# Substitutions in a minibinder against a bacterial calcineurin-like phosphoesterase domain-containing protein

Target, the calcineurin-like phosphoesterase domain-containing protein: MVYFIADTHFGEENIRLYENRPFVDITEMDNVLQKRWNSRVNQQDTIYVLGDFGANGQEKEILAQLNGRKFLVKGNHDIQTNQYYRDCGFMEVYDYPIIFKDFWILSHEPLYVNTNMPYANIFGHVHNSPIFKTYSNQHYCVSVERTQYAPISFDEIIMTIQKSNNS

Starting binder: QNPLENKYSPEQRKEFKRLFKLFLKLAKKKDKKKFIEYFSLLGKKLGYLGSFPDPNPKPKELSPEEMIKALKEVIEEIKKN

Computed backbone of the complex, before any changes:
Amino acid sequence: MVYFIADTHFGEENIRLYENRPFVDITEMDNVLQKRWNSRVNQQDTIYVLGDFGANGQEKEILAQLNGRKFLVKGNHDIQTNQYYRDCGFMEVYDYPIIFKDFWILSHEPLYVNTNMPYANIFGHVHNSPIFKTYSNQHYCVSVERTQYAPISFDEIIMTIQKSNNS
Amino acid sequence: QNPLENKYSPEQRKEFKRLFKLFLKLAKKKDKKKFIEYFSLLGKKLGYLGSFPDPNPKPKELSPEEMIKALKEVIEEIKKN
Repeated sequence: MVYFIADTHFGEENIRLYENRPFVDITEMDNVLQKRWNSRVNQQDTIYVLGDFGANGQEKEILAQLNGRKFLVKGNHDIQTNQYYRDCGFMEVYDYPIIFKDFWILSHEPLYVNTNMPYANIFGHVHNSPIFKTYSNQHYCVSVERTQYAPISFDEIIMTIQKSNNS
Repeated sequence: QNPLENKYSPEQRKEFKRLFKLFLKLAKKKDKKKFIEYFSLLGKKLGYLGSFPDPNPKPKELSPEEMIKALKEVIEEIKKN
């Protein structure tokens, strides 16, 4: 199966506080994020991290505890080199948007797509911003604040978009 | 699962995919801020009339030829700057 997640910010206390994440401290936040990731993602599965992974110098240790084949599309807070992230356990690292299954653009930031374009966009970055309360049926946000701090599968994203098209 | 509408021929889908990959290649040579600006320019040429996150998801329809032309125009703009 293929999963998506964004904005984990492992080990980043400022983000826990700024986003009002429902965890008492950074240790609880990191443990819950790891537990919910591993409860859904198996070692045979693929997961795309759509930026702002975090880890505060503990990227290798955190990645070693996470299941799956991991790919990173870098966000603004992913400041290390691509080689650093590969050495830590990402299979590939991209500092630019990528195409998934021909018609899906994976990016950290949301991109301008509409019905004139043959693409949909999976993105993160915006966390739970009220400005992004709604967005088009060619968009899906996977910031952890919107997904109950868990990865979401590609099949779940497709089902959500299909239900929105039918209502 | 395919978000594409059936308005493109197989040849037009192939051409759009080729041009979009070229657009990404050229835009990523710029900084990330300029990349977003060029993607926004493309959206506007394809009828994206509002500011994000309030896009017009149902813009005035353009033919596949008009959309390919718009993509080529943005590619040429990137090459000039």

All structures here are computational predictions, and each outcome is calculated from the modelled interface rather than measured.

1. Applied to the starting binder, L4V with F20D is predicted to be detrimental to binding. Binder Leu4 originally rests on target Pro118, and Phe20, in helix 2, lies against target Ile99, Ile105 and Tyr119. The variant cannot be placed reliably on the target. Burying a charged aspartate among nonpolar side chains is a likely cost, although L4V may contribute.

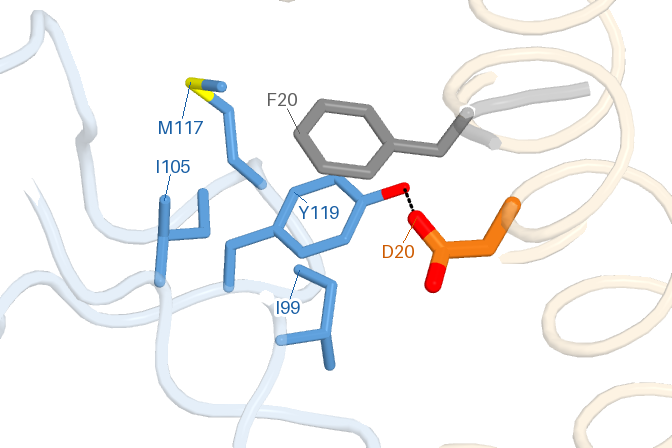
F20D beside target Ile99, Ile105, Met117 and Tyr119, with the old side chain gray, the new one orange and target residues blue. In every panel, a dashed line is a polar contact in that particular model; a bond that most other predictions lack is treated as absent in the text.

2. With P3Y and P57S in place, the modelled binder engages the target about as well as the starting design. Binder Pro3 only grazes target Trp104 and Pro118, and the tyrosine finds no lasting partner. Loop position 57 has none with either side chain, so both sites appear peripheral here. Neither substitution is kept.

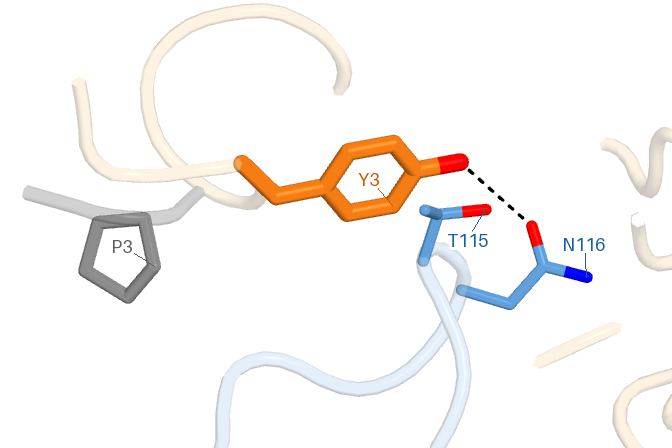
P3Y near target Thr115 and Asn116, with the old binder laid onto the new pose.

3. Due to K28M and S40W, the predicted interaction is undermined. Binder Lys28 originally leans on target Tyr96, and Ser40, in helix 3, on target Tyr112. The variant has no dependable bound arrangement to compare. Tryptophan may be too bulky, or the lysine's charged tip may matter, but the pair does not separate these possibilities.

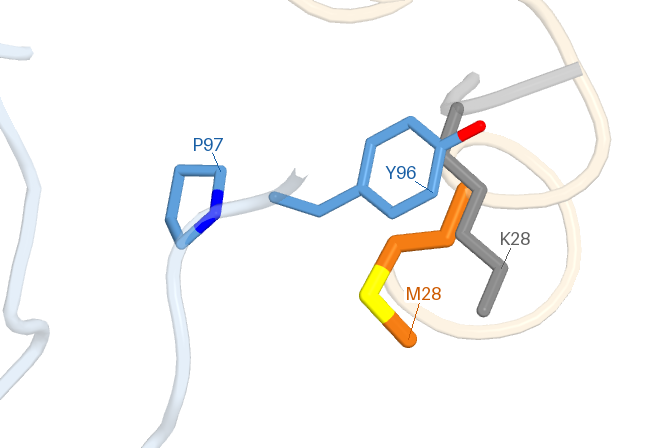
K28M beside target Tyr96 and Pro97.

4. The binder bearing F52Y and M67S is expected to stick about as well as the starting design, which remains the best so far. Binder Phe52 touches target Pro110, Tyr112, Phe132 and His139; tyrosine keeps Pro110 and hydrogen-bonds through its backbone to Tyr112. In helix 4, binder Ser67 replaces methionine's contact with target Asn116 with a hydrogen bond to that residue's backbone. Gains and losses may cancel.

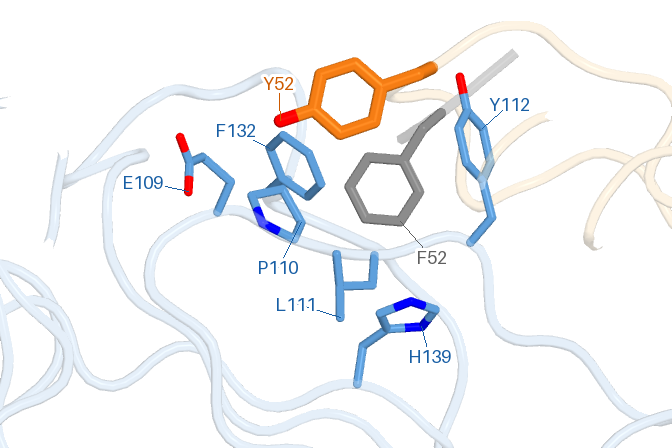
F52Y among target Pro110, Tyr112, Phe132 and His139.

5. Within the binder, L24M and P59T increase predicted affinity, and both are carried forward. Binder residue 24 shifts from target Ile99 to Pro97, while loop residue 59 stays against target Asn114. Binder Tyr8 and Lys17 gain hydrogen bonds to the target backbone at Asn116 and Asp102, respectively. A flexible methionine and a loop freed of a proline may let the binder settle more closely.

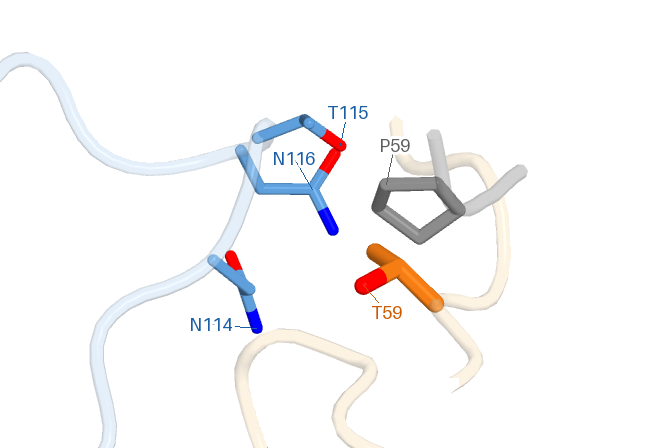
P59T beside target Asn114, Thr115 and Asn116.

6. Applied alone to this new binder, M67S is predicted to be highly beneficial, and it is kept. Methionine presses against target Asn116, whereas serine scarcely reaches it, and binder Pro55 gains a backbone-to-backbone hydrogen bond with target Ser136. Removing bulk may help the binder's long loop seat itself. Variant 4 shows no such benefit, so F52Y may mask it there, or it may depend on the substitutions from variant 5.

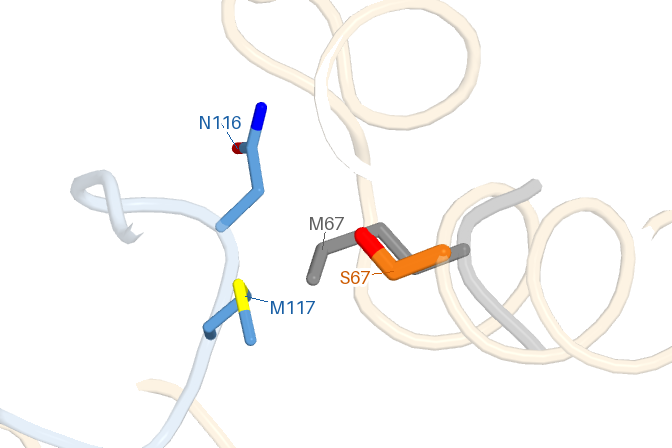
M67S beside target Asn116 and Met117.

7. With S40R in place, predicted engagement about matches that of the best design so far, which stands. Arginine stays against target Tyr112 but gives up serine's hydrogen bond to it, and binder Lys17 loses its salt bridge to target Asp102. Either these polar links contribute little, or the longer side chain compensates along the ring.

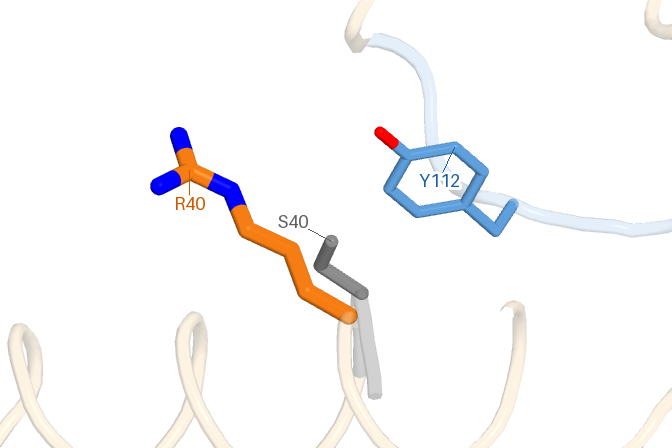
S40R beside target Tyr112.

8. Due to F39R and F52Y, the modelled interaction is weakened. Binder Phe39, in helix 3, covers target Leu111 and Tyr112, but arginine retains only Leu111. Binder Phe52 meets target Pro110, Leu111 and Tyr112, while tyrosine merely brushes the last. A charge at position 39 plausibly suits this hydrophobic surface poorly, though its effect is not isolated.

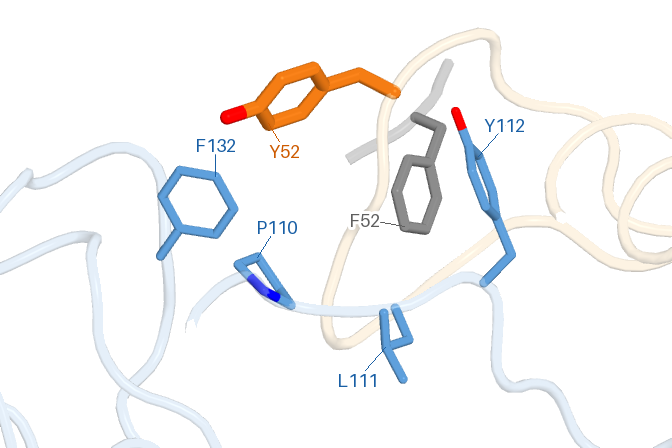
F52Y near target Pro110, Leu111, Tyr112 and Phe132.

9. The binder bearing F35W and K60L is predicted to stick less well than the best design so far. Either ring at binder position 35 meets target Tyr96 and Pro97, and the backbone at binder position 60 still bonds to target Asn116. However, binder Lys28 and Lys30 lose their hydrogen bonds to target Pro97 and Tyr96. The larger indole may displace these neighbours, though a cost from K60L cannot be excluded.

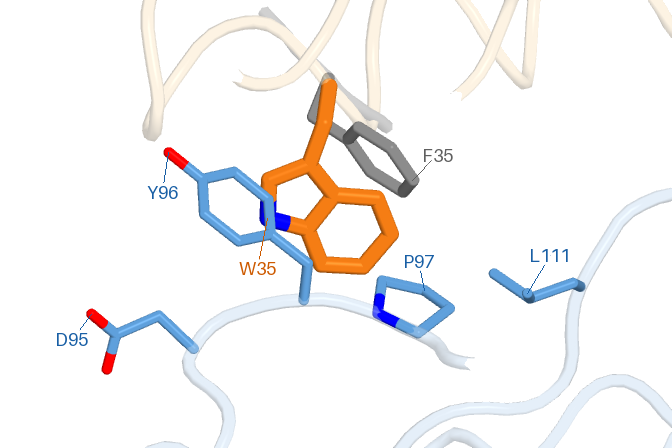
F35W beside target Asp95, Tyr96, Pro97 and Leu111.

10. Within the binder, F20M decreases computed affinity. Phenylalanine spans target Ile99, Ile105, Met117 and Tyr119, whereas methionine loses the isoleucines. Binder Met24 and Phe39 pick them up without restoring the result. This single substitution suggests that a broad, rigid ring fills the patch better than a slender chain.

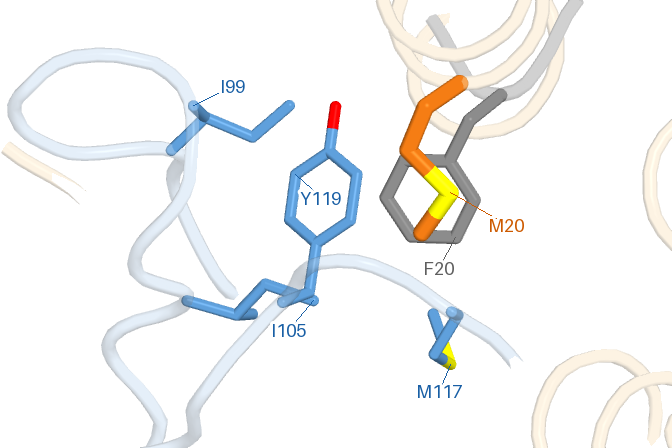
F20M among target Ile99, Ile105, Met117 and Tyr119.

11. Applied to the best design so far, N56D with T59P is predicted to harm binding. Binder Asn56 hydrogen-bonds to target Thr134, but aspartate holds no stable contact. The restored binder Pro59 still meets target Asn114, while the backbone bond from binder Pro55 to target Ser136 disappears. Either the added charge or the stiffer backbone could unsettle this loop.

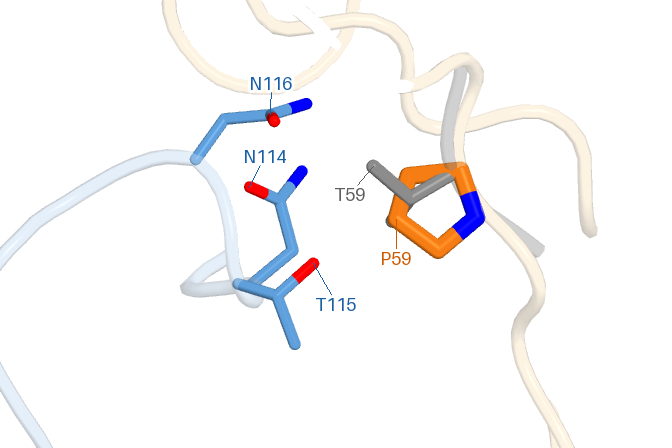
T59P beside target Asn114, Thr115 and Asn116.

12. With K17R and S40R in place, the target is expected to be engaged about as well as before, and neither is kept. Binder Arg17 preserves the hydrogen bond to the backbone of target Asp102, but loses the salt bridge and the contacts with target Pro118 and Tyr119. Binder Arg40 again lies against target Tyr112. Since S40R alone is neutral, position 17 appears to accept either long, basic side chain.

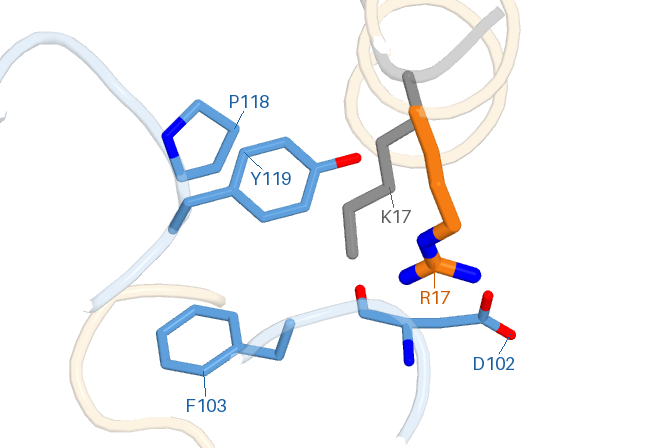
K17R near target Asp102, Phe103, Pro118 and Tyr119.

13. Under F20M and M24F together, the predicted interaction is essentially undisturbed, and the best design so far stands. Binder Met20 retains only target Tyr119, but Phe24 extends beyond methionine's contact with target Pro97 to Ile98, Ile99 and Ile105. Set against variant 10, this suggests that a ring one helical turn away can cover the isoleucines that F20M vacates.

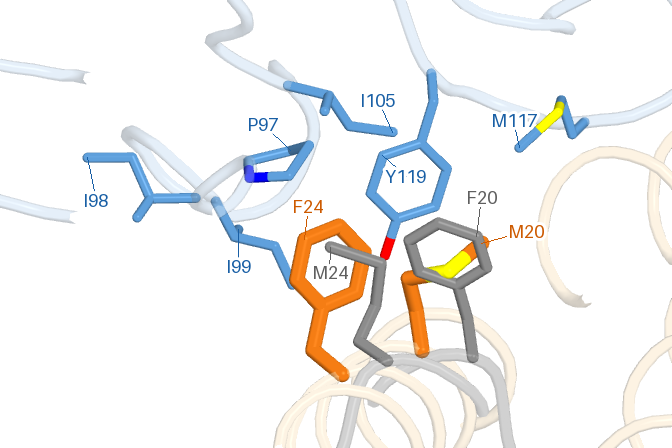
F20M and M24F among target Pro97, Ile98, Ile99, Ile105, Met117 and Tyr119.

14. The binder bearing K17Y and S40I is predicted to stick far less well than the best design so far. Binder Tyr17 hydrogen-bonds to target Asp102, but lacks lysine's salt bridge, its bond to the target backbone and its contact with target Pro118. Binder Ile40 touches target Tyr112 without serine's hydrogen bond. Variant 12 tolerates most of these losses, so a rigid, uncharged ring at 17 or a branched side chain at 40 may be the greater problem.

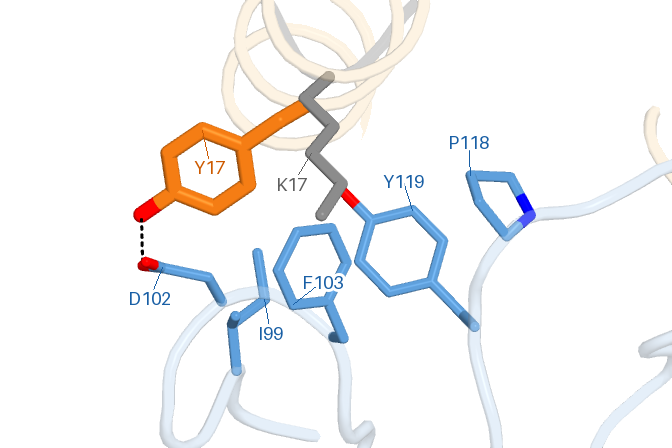
K17Y near target Asp102, Phe103, Pro118 and Tyr119.

15. Within the binder, S40R and F52K raise predicted affinity, and both are carried forward. Arg40 stays against target Tyr112, while Lys52 only skims it and abandons phenylalanine's contacts with target Pro110 and Leu111. Binder Pro53 now reaches target Pro110, and binder Tyr48 gains target Val113 and Asn114. Comparison with variant 7 points to F52K, at least alongside Arg40. The loop may repack favorably, but contacts are also lost elsewhere and do not fully explain the gain.

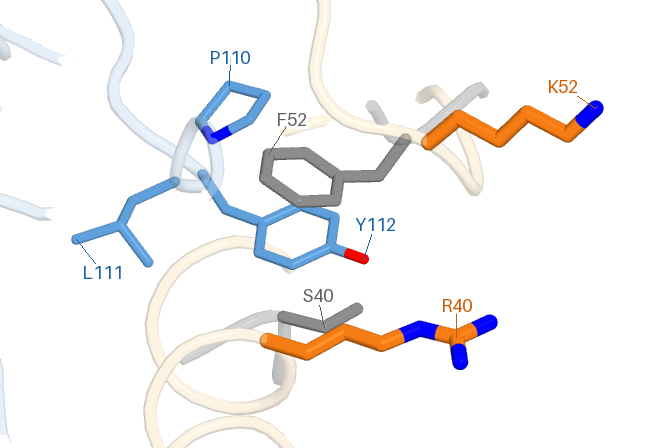
F52K and S40R near target Pro110, Leu111 and Tyr112.

16. Applied to this updated binder, K7G with L46F is predicted to be strongly detrimental. Glycine removes binder Lys7's hydrogen bond to target Asn116 and may loosen helix 1. Binder Phe46 keeps leucine's backbone bonds to target Asn114 and Asn116 and its contact with Met117. Binder Lys17 loses touch with target Pro118 and Tyr119, so the larger ring might shift the fit, but either substitution could be responsible.

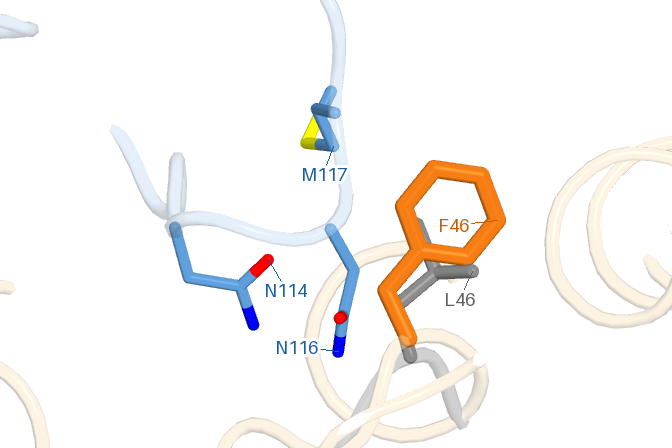
L46F beside target Asn114, Asn116 and Met117.

17. With F16M and P55N in place, modelled engagement is far poorer than for the best design so far. Binder Phe16 covers target Met117, Pro118 and Tyr119, but methionine reaches only Pro118. Binder Asn55 keeps proline's contacts and adds target Lys133. The lost aromatic packing is therefore the more visible cost, although replacing proline could also slacken the loop.

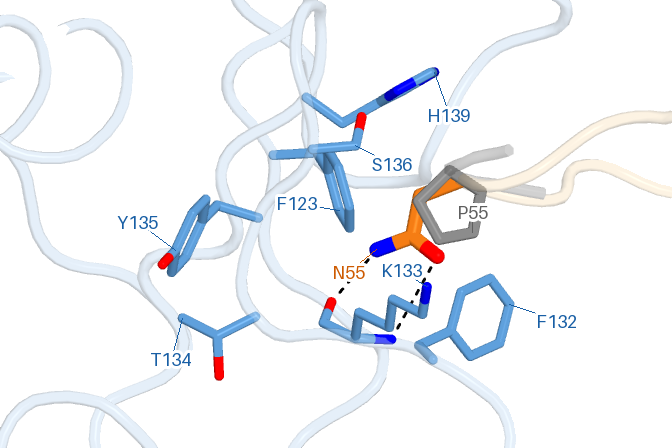
P55N near target Phe132, Lys133, Ser136 and His139.

The best design overall is variant 15, which carries L24M, S40R, F52K, P59T and M67S. It has a confidently modelled interface and is predicted to bind far better than the starting design.

Final binder: QNPLENKYSPEQRKEFKRLFKLFMKLAKKKDKKKFIEYFRLLGKKLGYLGSKPDPNPKTKELSPEESIKALKEVIEEIKKN

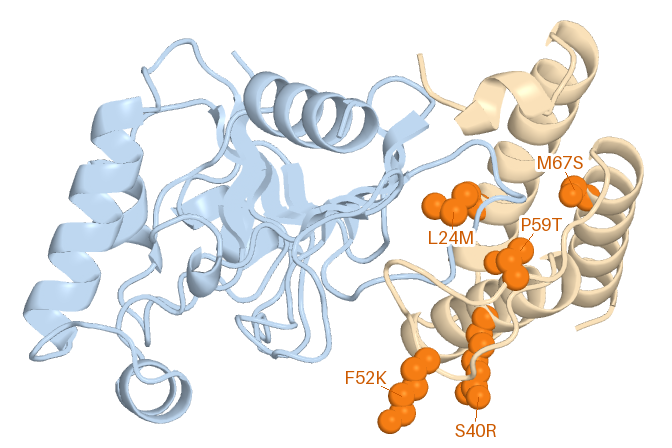
The whole final complex, with the target pale blue, the binder pale orange and side chains that differ from the start as orange spheres.

The predictions favor a binder with an aromatic face against the target's hydrophobic surface. Binder Phe16 and Phe20 together cover target Ile99, Ile105 and Met117 through Tyr119, while binder Phe35 meets target Tyr96 and Pro97, and binder Phe39 and Tyr48 cover target Leu111 through Asn114. The evidence is clearest for a ring at binder position 20, although one at 24 can compensate for methionine there.

Around that face, the predictions favor a long, basic residue at binder position 17 near target Asp102, a small serine at 67, and Arg40 paired with Lys52. Binder Met24 and Thr59 are likewise supported as a pair. The favored design also holds target Asn114 and Asn116 with hydrogen bonds from binder Lys7, Tyr8 and Thr59 and the backbones of Leu46, Lys60 and Leu62.

The predictions disfavor F20M on its own. With less certainty, because these substitutions come in pairs, they also argue against charge at binder positions 20 and 39, methionine at 16, larger side chains at 35 and 46, tyrosine at 17, tryptophan or isoleucine at 40, glycine at 7, and Asp56 together with Pro59.